# Mutating a nanobody against a Microbacterium three-helix bundle protein

The target is a three-helix bundle dimerization domain-containing protein from Microbacterium, possibly one domain of it: MSATNPHDEYEALLYATERLLRRFPDVAEEAILQLIAGEVATFDHAKFRDYVPVLVEGRVRRQLQRTARGTAADTLLAS

The starting binder is a nanobody (VHH): DVQLVESGGGLVQPGGSLRLSCAASESFISGNAMAWYRQGPGEQRELVAVIDDGGESDYADSVKGRFTISRDNAKNMVYLLMSNLRPEDTAVYYCNRGRDSPWGQGTQVTVSS

Structure prediction before any mutation:
Amino acid sequence: MSATNPHDEYEALLYATERLLRRFPDVAEEAILQLIAGEVATFDHAKFRDYVPVLVEGRVRRQLQRTARGTAADTLLAS
Amino acid sequence: DVQLVESGGGLVQPGGSLRLSCAASESFISGNAMAWYRQGPGEQRELVAVIDDGGESDYADSVKGRFTISRDNAKNMVYLLMSNLRPEDTAVYYCNRGRDSPWGQGTQVTVSS
């Protein structure tokens, strides 16, 4: 129930990072971390932050999936 | 200041489809990410799908490929289209912008074998 607690958001982002690292073992860890940080920044003004980790993970996952299909420029621009 | 109302639930056969609706005030919905949750008998409420204010969405693994969340910002509506329903999807479904915001009564979905 601590949806707006910064500790809970941070913890959820750590688990999301771990899942992404496991799913995309050929992508450098620093690249994944930078993509996550970039997406988190887009939510700086969000009033209700319960879904930030889910949305961030989804956005990064989709970017990485598109990179696997040869759209690397879009992924690098997003970071 | 405005009650959140979920609707569209019902009894459906496995493999069937339902569309859930969530209505609330503009101030509750506009500019906010919105989500659908569900709570089965004796279970904790779990996140099912989320949609941000720009329309980008994500899903729990258990429903990915079968459920679609959408929103109509002009009408202050959020929807959950459920396809290929399974008995384990039986639950009360809730819509909200965050766990600490007021909850509606939910809408019951029952998938009978």
């Amino acid at each position: 129930m601590s949806a707006t607690n910064p500790h809970d958001e941070y913890e959820a982002l750590l688990y999301a990072t771990e899942r992404l690292l496991r799913r995309f073992p050929d992508v450098a860890e620093e690249a994944i971390l930078q993509l996550i940080a970039g997406e988190v920044a887009t939510f700086d003004h969000a009033k209700f932050r319960d879904y930030v980790p889910v949305l961030v993970e989804g956005r990064v996952r989709r970017q990485l999936q598109r990179t696997a299909r040869g759209t690397a420029a879009d992924t690098l621009l997003a970071s | 200041d405005v009650q959140l109302v979920e609707s569209g639930g019902g009894l459906v056969q496995p493999g069937g489809s339902l569309r859930l609706s969530c209505a609330a005030s503009e101030s509750f919905i506009s500019g906010n990410a919105m989500a659908w949750y569900r709570q089965g008998p004796g279970e904790q409420r779990e996140l099912v799908a989320v949609i941000d204010d720009g329309g980008e969405s994500d899903y729990a693994d258990s429903v990915k490929g079968r459920f679609t969340i959408s929103r109509d910002n002009a009408k202050n509506m959020v929807y959950l289209l459920m396809s290929n329903l399974r008995p384990e999807d039986t639950a009360v479904y809730y819509c909200n912008r965050g766990r600490d915001s007021p909850w509606g009564q939910g809408t019951q979905v029952t998938v009978s074998s």

The site has a hydrophobic middle, formed by target Phe48, Tyr51, Val54 and Leu55, with acidic Asp50 beside it and basic Arg59, Arg61 and Arg62 further along the helix. The binder's CDR1 and CDR3 loops meet Phe48, its framework Tyr37 and Leu47 meet Tyr51, and its acidic CDR2 faces the arginines. Both chains are numbered sequentially, without an antibody numbering scheme.

All structures and changes in binding here are computed, and none is confirmed by measurement. Each variant is made from, and compared with, the best design so far, called the baseline. Mutations always refer to the binder.

1. The Ala33Pro/Gly98Val/Arg99Tyr substitution is predicted to reduce affinity greatly. In the baseline, CDR1's Ala33 grazes target Tyr51 and Leu55, while CDR3's Gly98 and Arg99 make backbone hydrogen bonds to target Tyr51 and Asp50. The variant has no reliable pose. Proline and branched valine both restrict the backbone, so they may distort these loops.

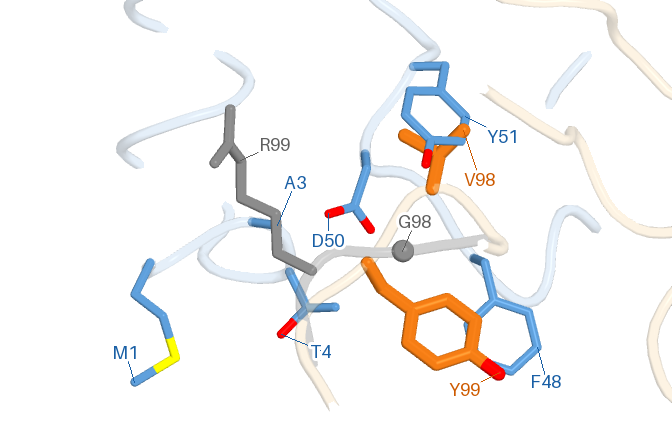
Arg99Tyr and Gly98Val overlaid on the baseline pose, with old side chains gray, new ones orange and target residues, including Phe48, Asp50 and Tyr51, blue. Here and below, any dashes link polar atoms that lie close in one sampled model; some don't hold up in repeat predictions, and the text doesn't count them.

2. With Asp52Glu/Arg97Leu, the modelled interface is likely far worse than the baseline's. CDR2's Asp52 had rested on target Leu55 and formed a salt bridge with Arg59, and CDR3's Arg97 had lain against target Phe48. No dependable pose emerges. Glutamate keeps the charge but adds length, while leucine gives up arginine's reach and charge; either could matter.

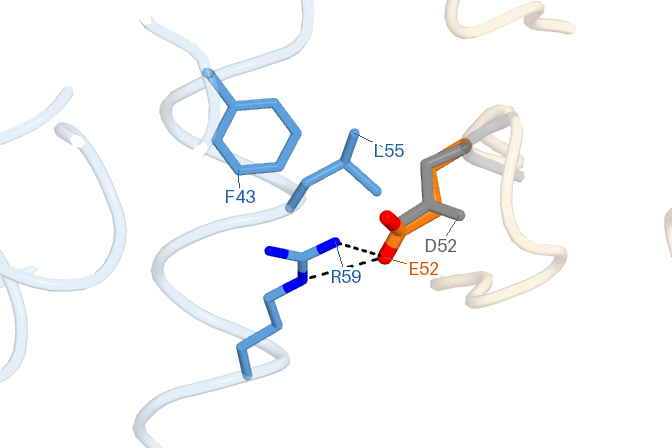
Asp52Glu near target Phe43, Leu55 and Arg59.

3. Asp52Leu/Ser57Ile/Arg99Asn is expected to lower affinity sharply. Leucine cannot keep Asp52's salt bridge to target Arg59. Ser57, in CDR2, and Arg99 had used their backbones to bond to target Arg62 and Asp50. The variant cannot be placed with confidence, so the fate of those bonds is unknown.

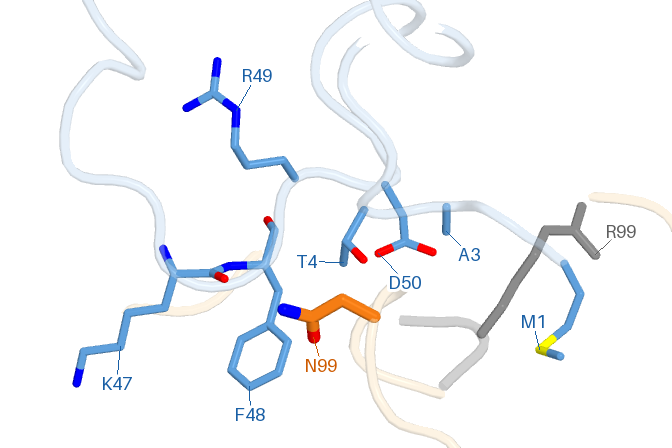
Arg99Asn overlaid on the baseline pose, near target Ala3, Phe48 and Asp50.

4. Our model suggests that Asp58Glu/Arg97Asp/Arg99Tyr hinders recognition of the target. CDR2's Asp58 had paired with target Arg61 and Arg62, which glutamate could in principle also do, but the new pose is uncertain. Removing two CDR3 arginines and adding an aspartate may make that loop too negative beside target Asp50.

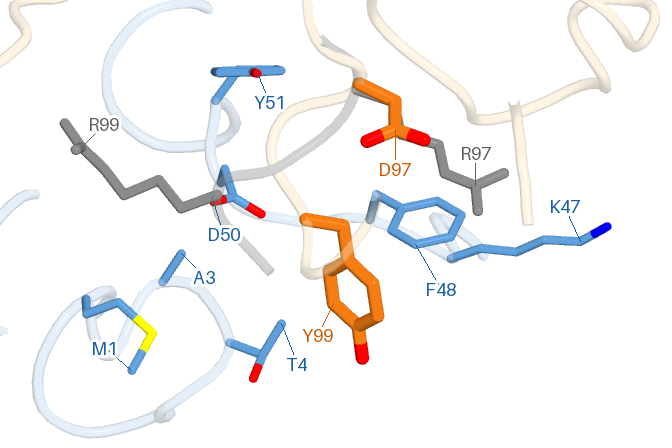
Arg99Tyr and Arg97Asp overlaid on the baseline pose, near target Phe48, Asp50 and Tyr51.

5. When you put Ser57Ala/Arg99Gln into the binder, predicted affinity rises substantially. Ala57 retains the backbone hydrogen bond to target Arg62, so that bond needs no serine hydroxyl. Gln99 retains the backbone bond to target Asp50 and adds a hydrogen bond to target Ser2. That addition is a plausible source of the gain, though neither mutation is tested alone. Both enter the baseline.

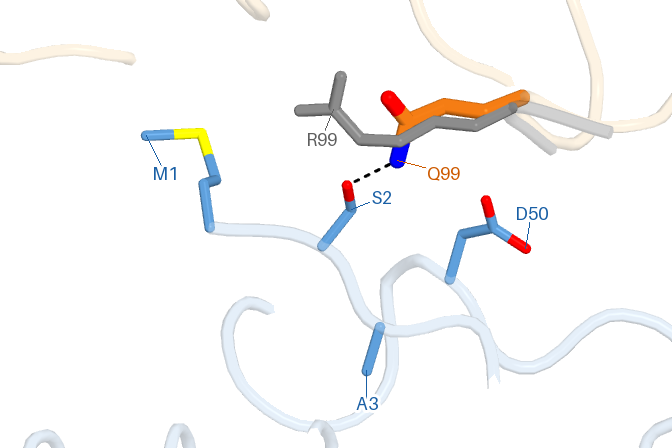
Arg99Gln near target Met1, Ser2, Ala3 and Asp50.

6. The Gly98Leu/Ser101Arg substitution causes a large drop in predicted affinity. Gly98 had bonded through its backbone to target Tyr51, and Ser101, also in CDR3, had only brushed target Phe48. No reliable pose is found. As in variant 1, a larger side chain at 98 may crowd the loop's approach.

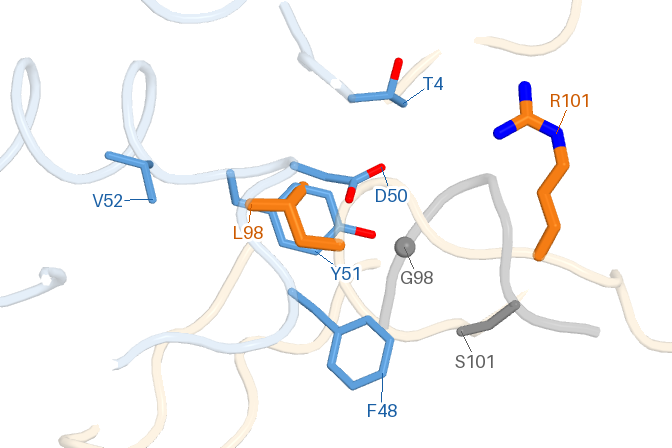
Gly98Leu and Ser101Arg overlaid on the baseline pose, near target Phe48, Asp50 and Tyr51.

7. For Glu56Tyr/Asp58Pro, the computed interface is likely much poorer than the baseline's. CDR2's Glu56 had formed salt bridges with target Arg59 and Arg62, and Asp58 with Arg61 and Arg62. Neither replacement is charged, and the model cannot settle on a pose. The arginine cluster probably needs acidic partners, although proline may also disturb the backbone.

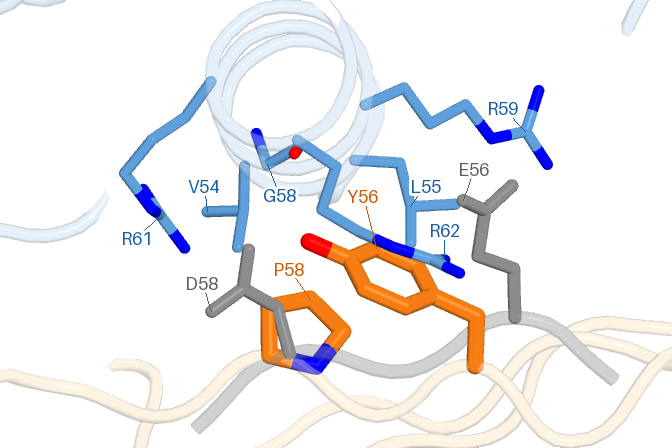
Glu56Tyr and Asp58Pro near target Arg59, Arg61 and Arg62.

8. Ala33Phe/Asn96Ser is expected to weaken binding considerably. Where alanine made only glancing contact, Phe33 packs against target Phe43, Ala46 and Leu55. In CDR3, Ser96 still hydrogen-bonds to target Tyr51, as Asn96 did through a backbone bond. Binder Asp53 gains a bond to target His45, while binder Leu47 loses target Met1. These mostly added contacts do not explain the loss.

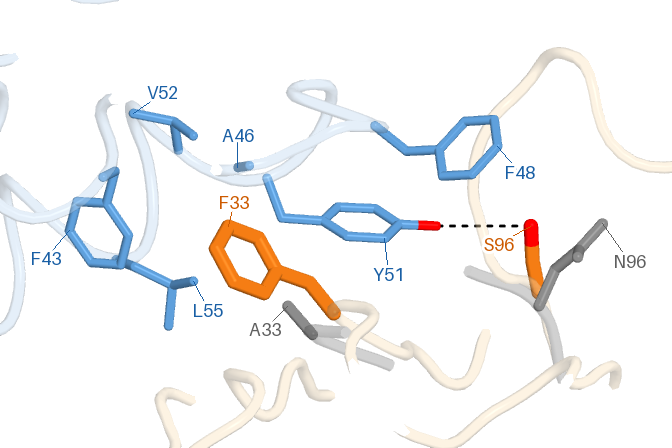
Ala33Phe and Asn96Ser near target Phe43, Ala46, Tyr51 and Leu55.

9. The model suggests that Ile29Leu/Asp52Asn/Asp58Glu impairs recognition. CDR1 position 29 has no steady contact before or after. Asn52 stays on target Leu55 but loses the salt bridge to Arg59. Glu58 keeps both arginine bridges and adds packing on target Val54, Leu55 and Gly58, while binder Leu47 loses target Met1. With gains and losses mixed, no single cause stands out.

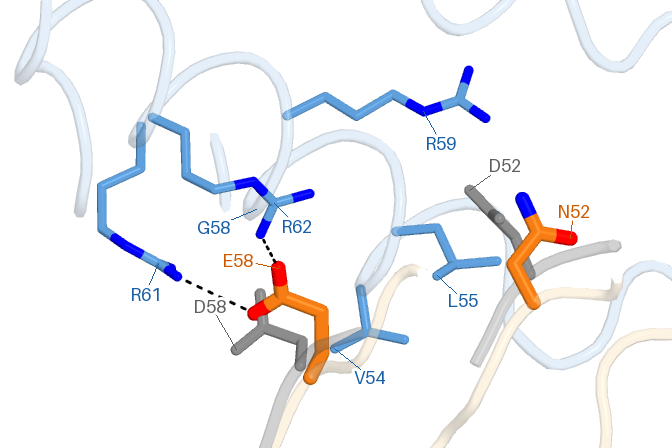
Asp58Glu and Asp52Asn near target Val54, Leu55, Arg59, Arg61 and Arg62.

10. When you introduce Asp52Leu/Gln99Ile/Ser101Gly, predicted affinity falls steeply. The new side chains can reproduce neither Asp52's salt bridge to target Arg59 nor the polar interactions of Gln99, which had bonded to target Ser2. Glycine at 101, formerly just within reach of target Phe48, may loosen CDR3. Without a trustworthy pose, these explanations remain inferences.

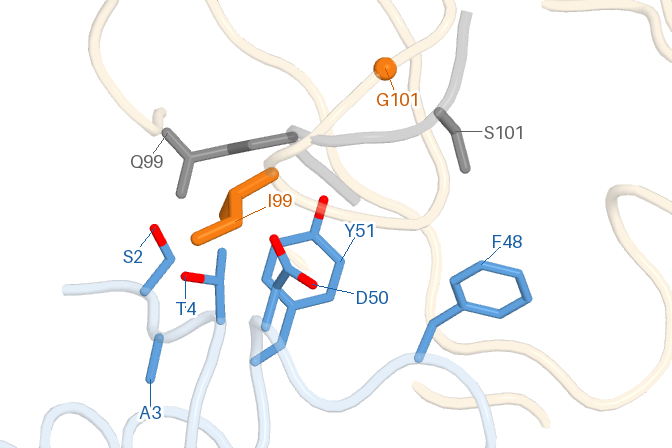
Gln99Ile and Ser101Gly overlaid on the baseline pose, near target Ser2, Phe48 and Asp50.

11. The Gly54Asp/Asp58Glu/Gly98Ser substitution enhances predicted affinity. Glu58 keeps the bridges to target Arg61 and Arg62, and its longer side chain also lies on Val54 and Leu55. Ser98 trades glycine's backbone bond to target Tyr51 for packing on Phe48 and a hydrogen bond to Asp50, suggesting that a small polar residue fits. CDR2 position 54 has no steady contact either way. Binder Asn96 loses its bond to target Tyr51, while binder Leu47 and Gln99 gain target Ser2 and Ala3, respectively. All three mutations are carried forward, sharing the credit.

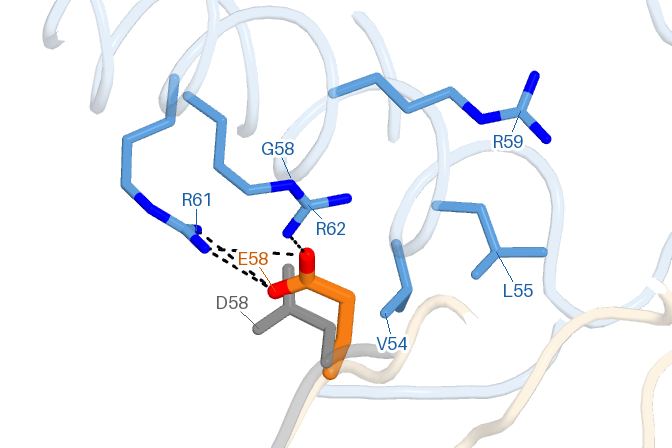
Asp58Glu near target Val54, Leu55, Arg61 and Arg62.

12. With Ile29Leu/Asp52Asn/Tyr59Met, the modelled interface is likely about equal to the baseline's. Position 29 remains out of steady contact, and CDR2's Met59 gives up tyrosine's faint touch on target Met1. Asn52 keeps target Leu55 but not the Arg59 bridge. Binder Glu56 now packs on that arginine, perhaps compensating, while binder Leu47 loses target Met1 and Ser2. The baseline stays.

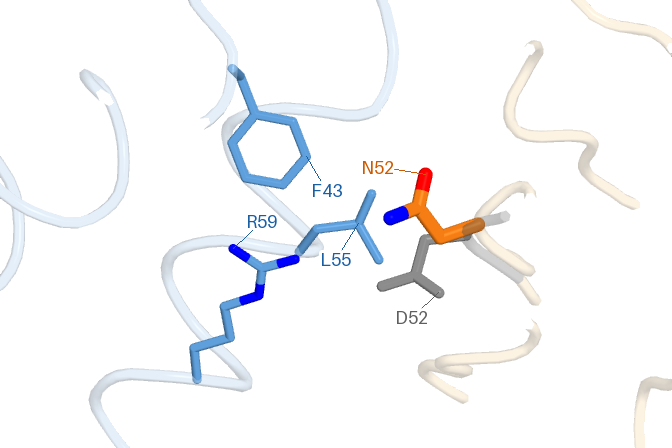
Asp52Asn near target Phe43, Leu55 and Arg59.

13. Asn32Phe/Val50Ala/Glu58Arg is expected to lower affinity markedly. Binder Asn32 had rested on target Phe48, and CDR2's Val50 on target Tyr51 and Leu55. The variant yields no dependable pose. Alanine offers less hydrophobic surface, and arginine at 58 would probably repel target Arg61 and Arg62, which glutamate attracted.

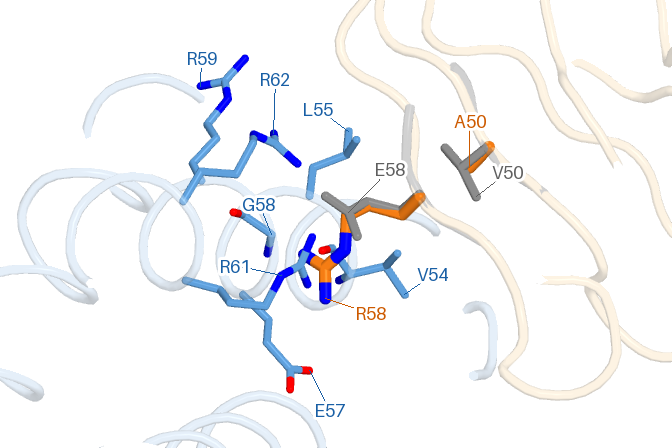
Glu58Arg and Val50Ala overlaid on the baseline pose, near target Val54, Leu55, Arg61 and Arg62.

14. Our model suggests that Glu58Asp/Tyr59Ile/Arg97Lys severely hinders recognition. Glu58 had combined salt bridges with packing, Tyr59 had skimmed target Met1, and Arg97 had lain on target Phe48. The new pose is unreliable. Earlier baselines accommodate Asp58, so suspicion falls more on branched Ile59 or on Lys97, which lacks arginine's flat guanidinium group.

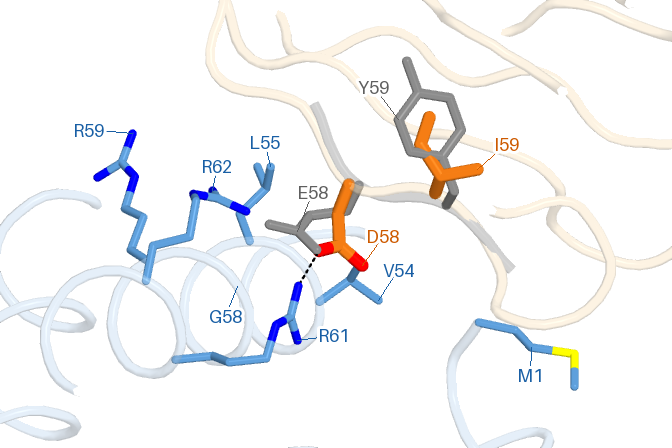
Glu58Asp and Tyr59Ile near target Met1, Val54, Leu55, Arg61 and Arg62.

15. When you put Asn32Gly/Asn96Met into the binder, computed affinity falls a long way. Gly32 loses the contact with target Phe48, and Met96 packs on that ring, whereas Asn96 had only grazed target Tyr51. The pose shifts: binder Tyr37 loses its hydrogen bond to Tyr51, and binder Leu47 leaves target Met1 and Ser2. The new packing apparently cannot repay these framework losses.

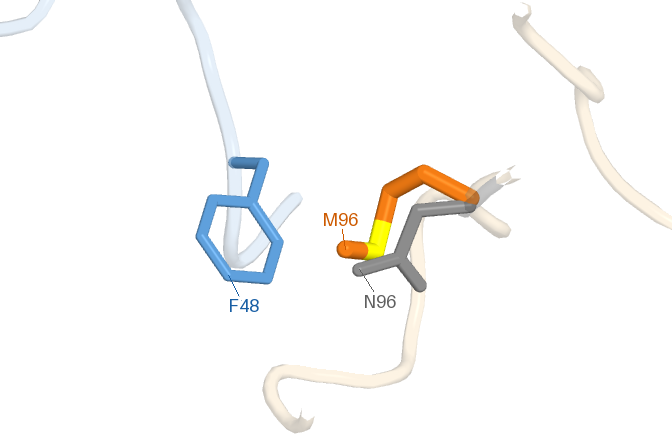
Asn96Met near target Phe48, with the old binder overlaid on the new pose.

16. The Asp52Asn/Tyr59Met/Asp100Ser substitution is predicted to enhance affinity. Asn52 again keeps target Leu55 and drops the Arg59 bridge, as binder Glu56 packs on that arginine. Met59 and CDR3's Ser100, like their predecessors, only brush target Met1 and Asp50, respectively. Variant 12 shares the first two mutations, so the difference lies in adding Asp100Ser or keeping Ile29. Removing a negative charge near target Asp50 may relieve repulsion. All three mutations join the baseline.

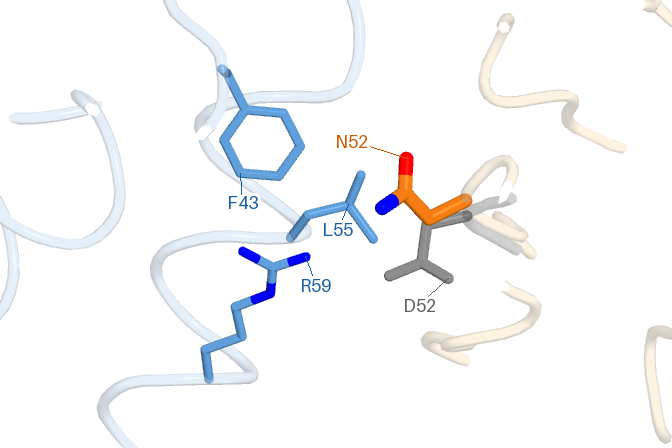
Asp52Asn beside target Phe43, Leu55 and Arg59.

17. For Asn52Asp/Ser101Trp, the predicted interface is likely worse than the baseline's. Asp52 stays on target Leu55 and restores the salt bridge to Arg59. Trp101 finds no steady contact, where serine had a slight one with target Phe48. The contacts do not account for the decline, but the restored bridge is evidently not enough to prevent it.

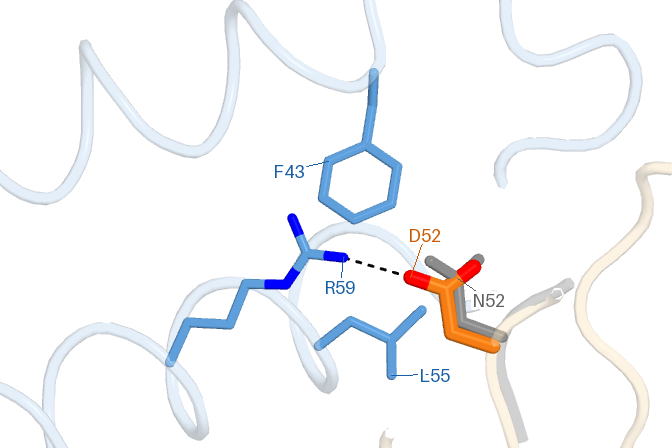
Asn52Asp near target Phe43, Leu55 and Arg59.

18. Asn32Gly/Arg97Met is expected to lower affinity greatly. Met97 lies on target Phe48 as arginine did, but Gly32 again loses its contact with the ring. Binder Ala60 leaves target Met1, while binder Ala33 and Asn96 gain contacts with target Tyr51. Together with variant 15, this suggests that Asn32 matters, although losing Arg97 may contribute.

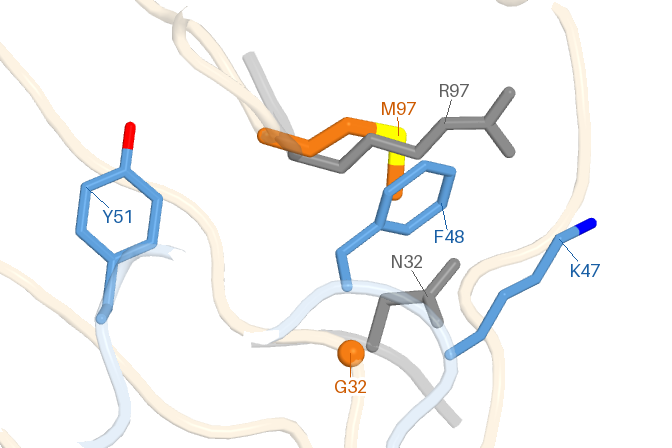
Arg97Met and Asn32Gly near target Lys47, Phe48 and Tyr51.

19. The model suggests that Val50Leu/Glu56Phe/Ser98Arg strongly hinders recognition. Binder Val50 had fitted against target Tyr51 and Leu55, Glu56 had paired with target Arg59 and Arg62, and Ser98 had contacted target Phe48 and Asp50. No reliable pose results. Phenylalanine cannot form the salt bridges, and the larger residues at 50 and 98 may not fit.

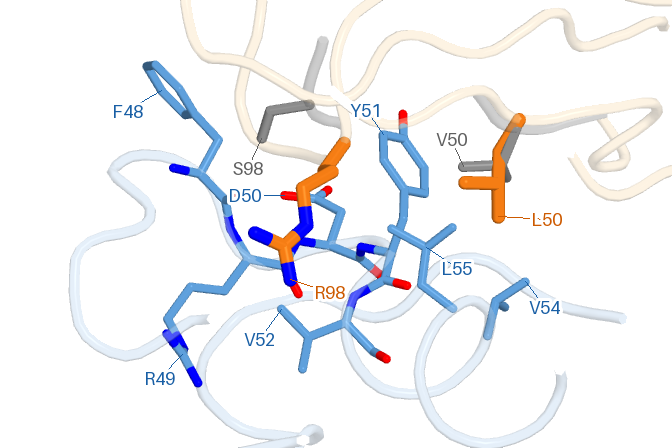
Ser98Arg and Val50Leu overlaid on the baseline pose, near target Phe48, Asp50, Tyr51 and Leu55.

The best design overall is variant 16: DVQLVESGGGLVQPGGSLRLSCAASESFISGNAMAWYRQGPGEQRELVAVINDDGEAEMADSVKGRFTISRDNAKNMVYLLMSNLRPEDTAVYYCNRSQSSPWGQGTQVTVSS

It carries Asp52Asn/Gly54Asp/Ser57Ala/Asp58Glu/Tyr59Met/Gly98Ser/Arg99Gln/Asp100Ser and is predicted to bind far better than the starting nanobody. Its interface is confidently modelled, and here binder Asp54 also forms a salt bridge with target Arg59.

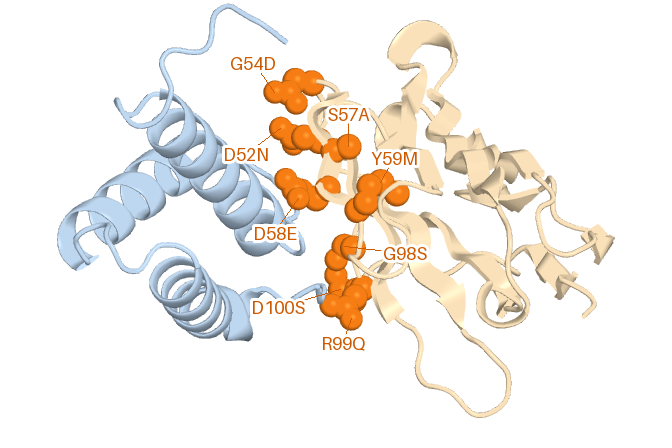
The whole final complex, with the target pale blue, the binder pale orange and side chains that differ from the start as orange spheres.

Because mutations always come in groups, preferences at single positions are inferences. Around target Tyr51 and Leu55, the predictions favor keeping binder Ala35, Tyr37, Leu47 and Val50 as a hydrophobic seat, with Tyr37 also supplying a hydrogen bond. At target Phe48 they favor Asn32 and Arg97, since every variant replacing either fares worse.

Against the target's arginines, the predictions favor acidic side chains at binder positions 54, 56 and 58, with Glu58 also covering target Val54 and Leu55. Position 52 can be neutral asparagine. Near target Asp50 and the N-terminus, they favor uncharged polar residues: Ser98, Gln99 and Ser100.

They disfavor removing or reversing the charges at 56 and 58, resizing Val50, adding bulk at 33, 98 or 101, and adding negative charge to CDR3.